Designing a minibinder against a Cupriavidus LysR family protein

The target is a regulatory helix-turn-helix protein of the LysR family from Cupriavidus sp. YR651, possibly just one domain of it.

Target sequence: MDKLREMEIFVAIVDRGSLTAASEKLGMSTPAVLRALNSLEARLGAQLLVRTPRAVRLTEAATSYLEACRRILVAVTAAEDCVTESFRKNPHLQSVDA

Starting design: MSEEEESEEEREKRRKKKRLKKIMKDLKEEFKATMKDALKAAKKDDGDDDGGNSDEAEKFFNTMEEDFEDVEELFKNIADKLDEAS

Modelled complex:
Amino acid sequence: MDKLREMEIFVAIVDRGSLTAASEKLGMSTPAVLRALNSLEARLGAQLLVRTPRAVRLTEAATSYLEACRRILVAVTAAEDCVTESFRKNPHLQSVDA
Amino acid sequence: MSEEEESEEEREKRRKKKRLKKIMKDLKEEFKATMKDALKAAKKDDGDDDGGNSDEAEKFFNTMEEDFEDVEELFKNIADKLDEAS
């Protein structure tokens, strides 16, 4: 699983407030979302979320990581827009997003 | 070297590479500030905490820094693709 993808999934869980809502938004199965979260937490050596029967709650460590993830994702989008804007100006150089 | 024969396309490419470097530089500064504040907050809570958390916190933040290095490599690859596309 790509590290940036894991960051996107984590941010979606927080934004949507549940694993199920995040999975629907991402077009992924809920087990796949859970596997990505588990992979991220294993790599970090820390829990980012505490699951209760009613809700998902952030740990204190997750607050700092969440801020970092949001800034990274915004910066990556800005960099891609910079490049895409160049290709948009030249229609012959359209790239395939597959 | 001033190259007045540079095309508009080459100037725009150079400007976009400069913008990519600025985005990465700004991100790196913000990341370092976030890490510094988080580490400082973790150390200041020693008075109430057991004190074993600082070692675990450093491992956590070292892993975040490694992830950031992968982002830097991604930006380098994006810049390289811009050169190849021209």
């Amino acid at each position: 699983m790509d590290k940036l993808r894991e960051m996107e999934i984590f941010v979606a869980i927080v934004d949507r407030g549940s694993l199920t809502a995040a999975s629907e938004k991402l077009g992924m199965s809920t087990p796949a979302v859970l596997r990505a979260l588990n992979s991220l937490e294993a790599r970090l050596g820390a829990q980012l979320l505490v699951r209760t029967p009613r809700a998902v709650r952030l740990t204190e460590a997750a607050t700092s990581y969440l801020e970092a993830c949001r800034r990274i994702l915004v910066a990556v989008t800005a960099a891609e827009d910079c490049v895409t804007e160049s290709f948009r100006k030249n229609p012959h150089l359209q790239s395939v997003d597959a | 070297m001033s190259e007045e024969e540079e095309s508009e396309e080459e100037r725009e490419k150079r400007r976009k590479k400069k913008r990519l470097k600025k985005i990465m530089k700004d991100l790196k500064e913000e990341f370092k500030a976030t890490m510094k504040d988080a580490l400082k907050a973790a150390k200041k809570d020693d008075g109430d905490d057991d004190g074993g958390n600082s070692d675990e916190a450093e491992k956590f933040f070292n892993t975040m820094e490694e992830d950031f290095e992968d982002v830097e490599e991604l930006f380098k690859n994006i810049a390289d693709k811009l050169d190849e596309a021209s």

All structures and binding outcomes here are computed, not measured.

1. With E6P, the predicted interaction is essentially undisturbed. Position 6, near the start of the binder's first helix, makes no lasting target contact as glutamate or proline. Proline often disrupts helices, but is probably tolerated this close to the end. The starting sequence remains the working design.

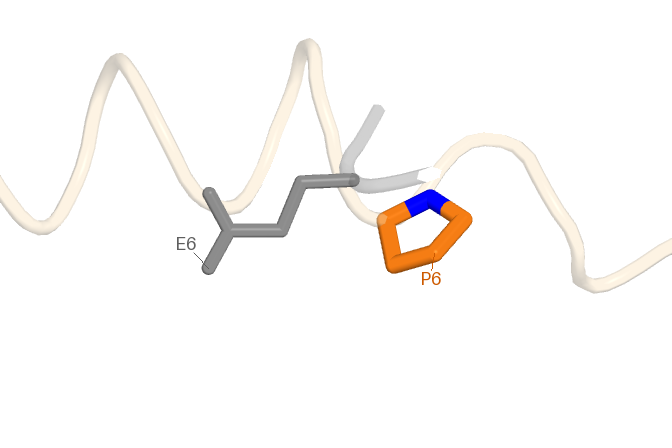
E6P, with no target residue close enough to draw; close-ups show old side chains in gray, new ones in orange and target residues in blue. Each close-up shows one of several predicted models, with close polar atoms joined by dashes; some don't hold up in repeat predictions, and the text doesn't count them.

2. Next is F61L + D67W, predicted to bind far more loosely than the working design. Both sit in the binder's second helix. F61 has no stable target contact, but D67 forms salt bridges with the target's K3 and R43 and packs against its M7. Bulky, neutral tryptophan cannot replace those charge pairs. That is a plausible cause, though the candidate has no reliable pose and F61L may contribute.

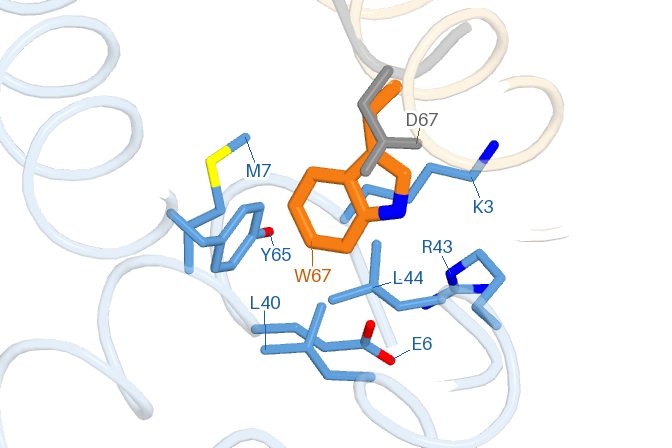
D67W near target K3, M7, R43 and Y65.

3. The I78R candidate shows poorer predicted binding. Binder I78, in the second helix, only grazes the target's A79 and V83. The arginine cannot be placed reliably, but a long, charged side chain seems a poor match for these nonpolar neighbors.

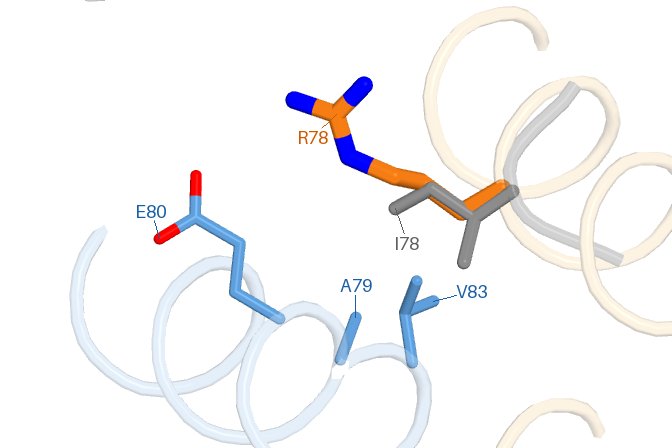
I78R beside target A79, E80 and V83.

4. When I23M + A85F is modeled, the complex is destabilized. I23, in the binder's first helix, rests on the target's A75 and A78, while A85, near the binder's C-terminus, meets the target's F87. Both replacements stay hydrophobic but change shape. With no trustworthy pose, the loss cannot be assigned to either.

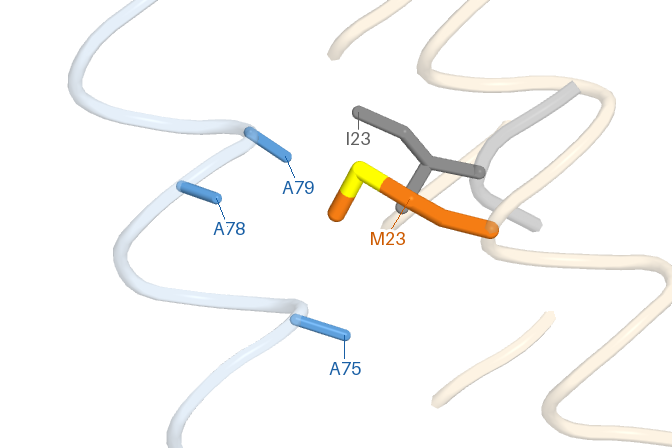
I23M near target A75, A78 and A79.

5. Predicted affinity after I23M + E30D stands below that of the working design. Binder M23 shifts from the target's A75 and A78 to its A78 and A79, and binder L20 loses contact with target C82. The shorter D30 still packs against target R71. Both candidates carrying I23M decline, suggesting that isoleucine fits these alanines better, although neither isolates it.

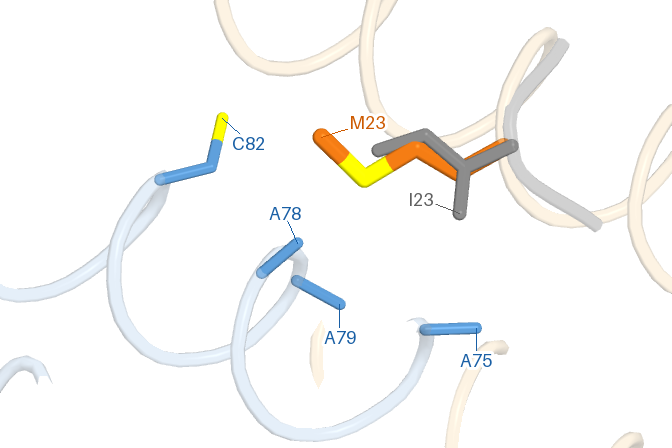
I23M with target A75, A78, A79 and C82.

6. The prediction for S7A + I78L places it above the working design. Binder position 7 has no steady target contact before or after. L78, however, packs against the target's A79, E80 and V83, where isoleucine made only glancing contact. Leucine branches farther from the backbone and probably reaches this patch better, though the two mutations are not tested separately. Both enter the working design.

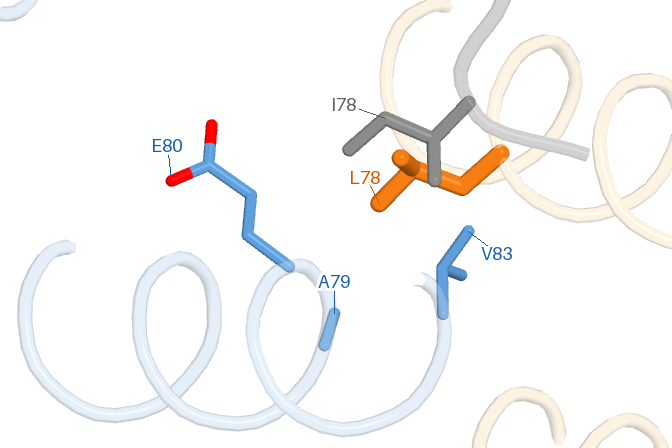
I78L against target A79, E80 and V83.

7. Due to A38K, the modeled interaction is undermined. A38, in the binder's first helix, just brushes target S64. Lysine packs against that serine and forms a salt bridge with target E67, but binder T34 loses its own contact with S64. The longer side chain may disturb nearby packing by more than the new charge pair repays.

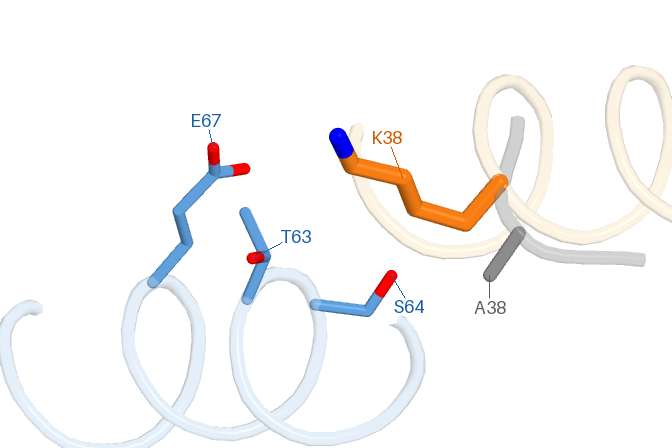
A38K near target T63, S64 and E67.

8. F60I + D67L is expected to bind more loosely than the working design. Binder F60 lies against the target's L44, A46, L48, A61 and Y65, and isoleucine loses both leucines. Binder L67 touches target M7 and I72, but gives up the salt bridges to K3 and R43 and a hydrogen bond to Y65. Binder T63 also loses its hold on target R43. Either mutation could account for the decline.

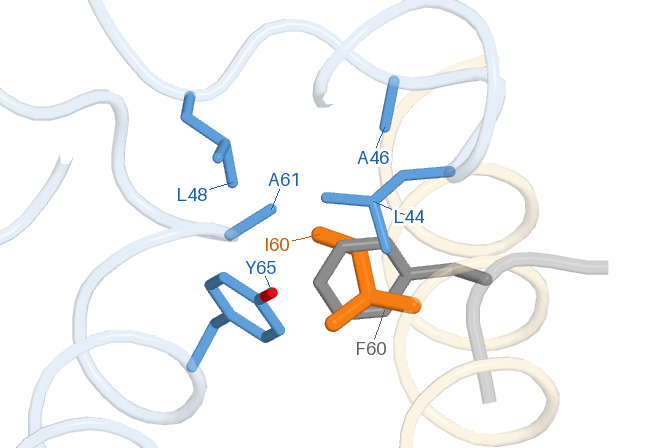
F60I among target L44, A46, L48, A61 and Y65.

9. The V71A + L82K candidate shows much poorer predicted binding. Along the binder's second helix, V71 packs against target I72 and L82 against target V83. One mutation shrinks a hydrophobic side chain and the other replaces one with a charge. Both could weaken the packing, but no dependable pose is available to show how.

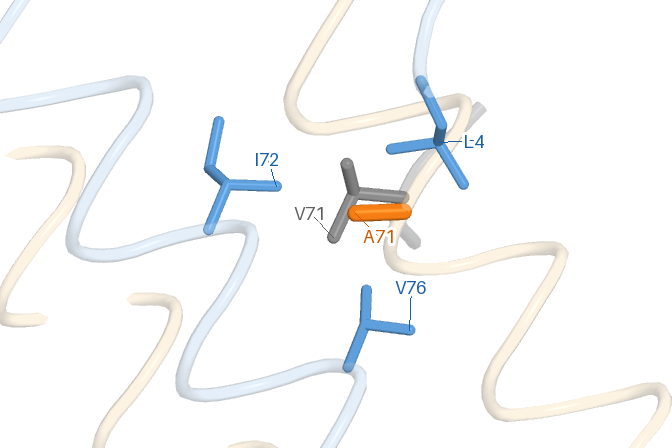
V71A near target L4, I72 and V76.

10. When D70A is modeled, the complex is stabilized. D70, in the binder's second helix, packs against target K3 and forms a salt bridge with it, whereas alanine hardly reaches it. The contacts do not explain the gain. Perhaps alanine's preference for helices outweighs a dispensable charge pair. D70A joins the working design.

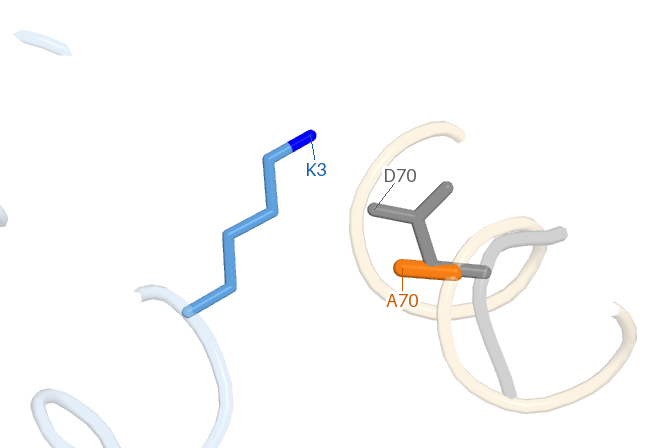
D70A beside target K3.

11. Predicted affinity after D67A + A85M falls far below that of the working design. Binder A67 loses the salt bridges and hydrogen bond, keeping only faint contact with target K3 and M7. Binder E30, T34 and T63 also lose their packing against target R71, S64 and R43, respectively. Position 85 has no stable contact in either version, so D67A is the likelier cause.

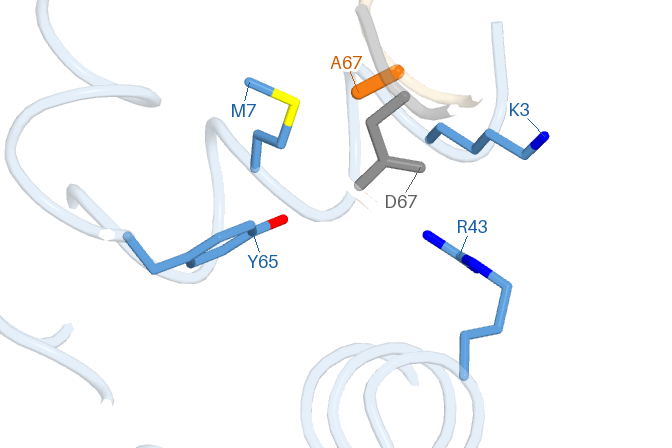
D67A with target K3, M7, R43 and Y65.

12. Modeling F60I alone places it below the working design. Here binder F60 packs against the target's L44 and A46. Isoleucine keeps both and adds target A61 and Y65, while binder E56 picks up target A46. The extra contacts do not explain a loss, but the flat aromatic ring may simply fit this surface better than a branched side chain.

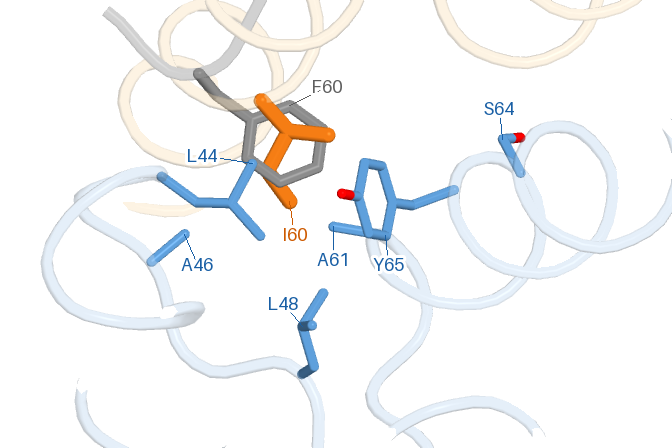
F60I among target L44, A46, A61 and Y65.

13. With M64L + F68V, the predicted interaction is severely undermined. Binder position 64 packs against target Y65 as either residue, and position 68 loses only a marginal contact with target I72. Binder K16 and E66 even gain contacts, with target S86 and K3 respectively. These changes hardly explain so large a drop. Shrinking F68 might disturb packing between the binder's own helices, but M64L could also matter.

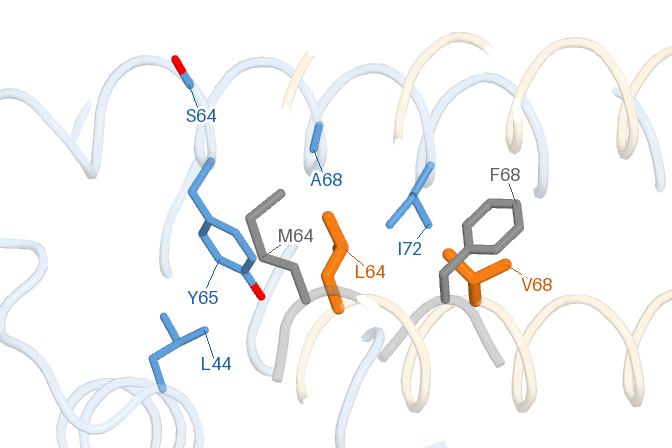
M64L + F68V near target Y65, A68 and I72.

14. E12Q + D67N is predicted to bind far more loosely than the working design, and gives no reliable pose. Binder E12, in the first helix, has no steady target contact at this stage. Asparagine at 67 keeps roughly aspartate's shape but lacks the charge that pairs with target K3 and R43. That points to D67N, without excluding E12Q.

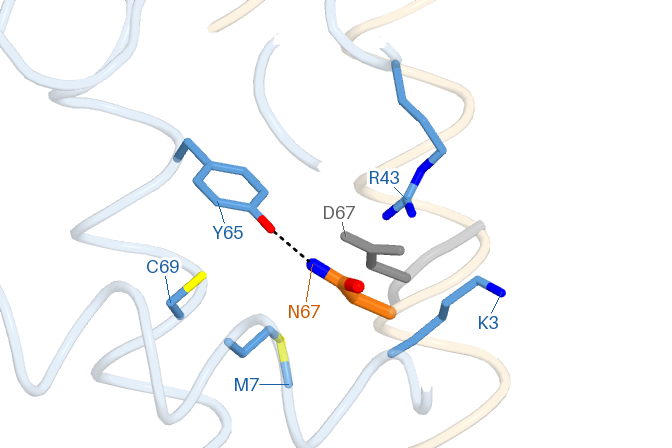
D67N near target K3, M7, R43 and Y65.

15. The A38H candidate shows poorer predicted binding, even though the binder's histidine makes a hydrogen bond to target S64, which alanine only skims. Lysine and histidine both gain an interaction here and both do worse, suggesting that this position suits a small side chain.

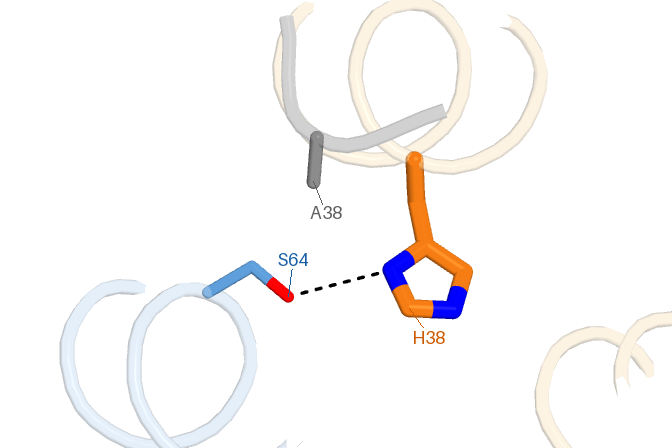
A38H beside target S64.

16. When D67E is modeled, the complex is strongly destabilized. The binder's glutamate keeps the salt bridge to target R43, the hydrogen bond to Y65 and the packing on M7, but now touches K3 without a salt bridge. This single mutation preserves the charge and adds just one methylene, so the site appears to need aspartate's exact reach as well.

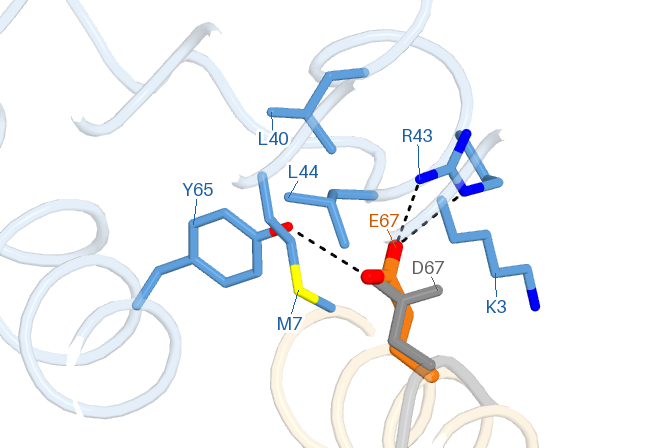
D67E with target K3, M7, R43 and Y65.

17. Predicted affinity after T34I + T63A stands above that of the working design. In the binder's first helix, T34 touches only target S64, while I34 also packs against target E67 and A68. In the second, A63 keeps contact with target L44 but gives up threonine's packing on R43 and its hydrogen bond to that residue's backbone. Broader nonpolar packing at 34 may drive the gain, though alanine could also help by favoring the helix. Both mutations are kept.

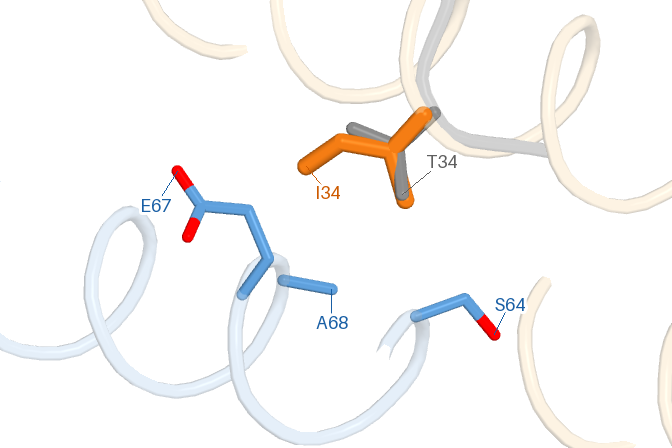
T34I against target S64, E67 and A68.

The best design overall carries S7A + T34I + T63A + D70A + I78L. It is predicted to bind far better than the starting design, with a confidently modeled interface.

Final design: MSEEEEAEEEREKRRKKKRLKKIMKDLKEEFKAIMKDALKAAKKDDGDDDGGNSDEAEKFFNAMEEDFEAVEELFKNLADKLDEAS

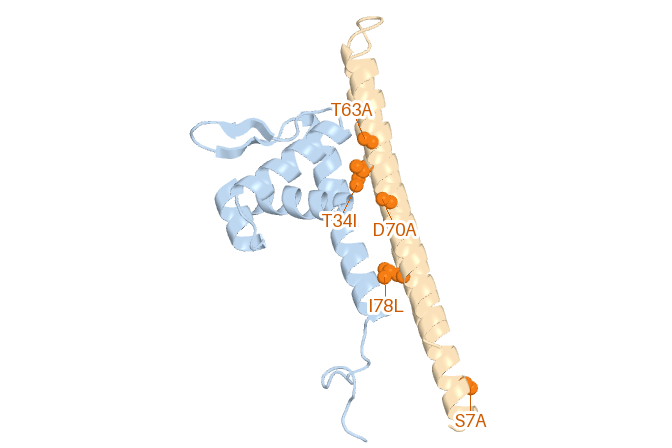
The whole final complex, with the target in pale blue, the binder in pale orange and the side chains that differ from the start as orange spheres.

The predictions favor two hydrophobic helix faces laid along the target's helix from S64 to V83. Binder L20, I23, L27, F31 and I34 supply one face, and M64, V71, L74, F75, L78 and L82 the other, though several are never varied. Leucine at 78 and isoleucine at 34 extend that packing, each as part of an improved pair. Binder position 60 prefers phenylalanine to isoleucine against the target's L44 and A46.

Among polar residues, the predictions most clearly favor aspartate at binder position 67, which in the final model pairs with target R43 and hydrogen-bonds to target Y65. Every candidate replacing it does worse, even with glutamate. Binder E30 adds a salt bridge to target R71, while alanine serves at binder positions 38, 63 and 70.

The modeled results argue against lysine or histidine at binder position 38 and arginine at 78. On the weaker evidence of paired mutations, they also discourage methionine at 23, lysine at 82 and smaller side chains at 68 or 71. An extra salt bridge or hydrogen bond is not enough reason to keep a mutation, since fit appears to matter more on this surface.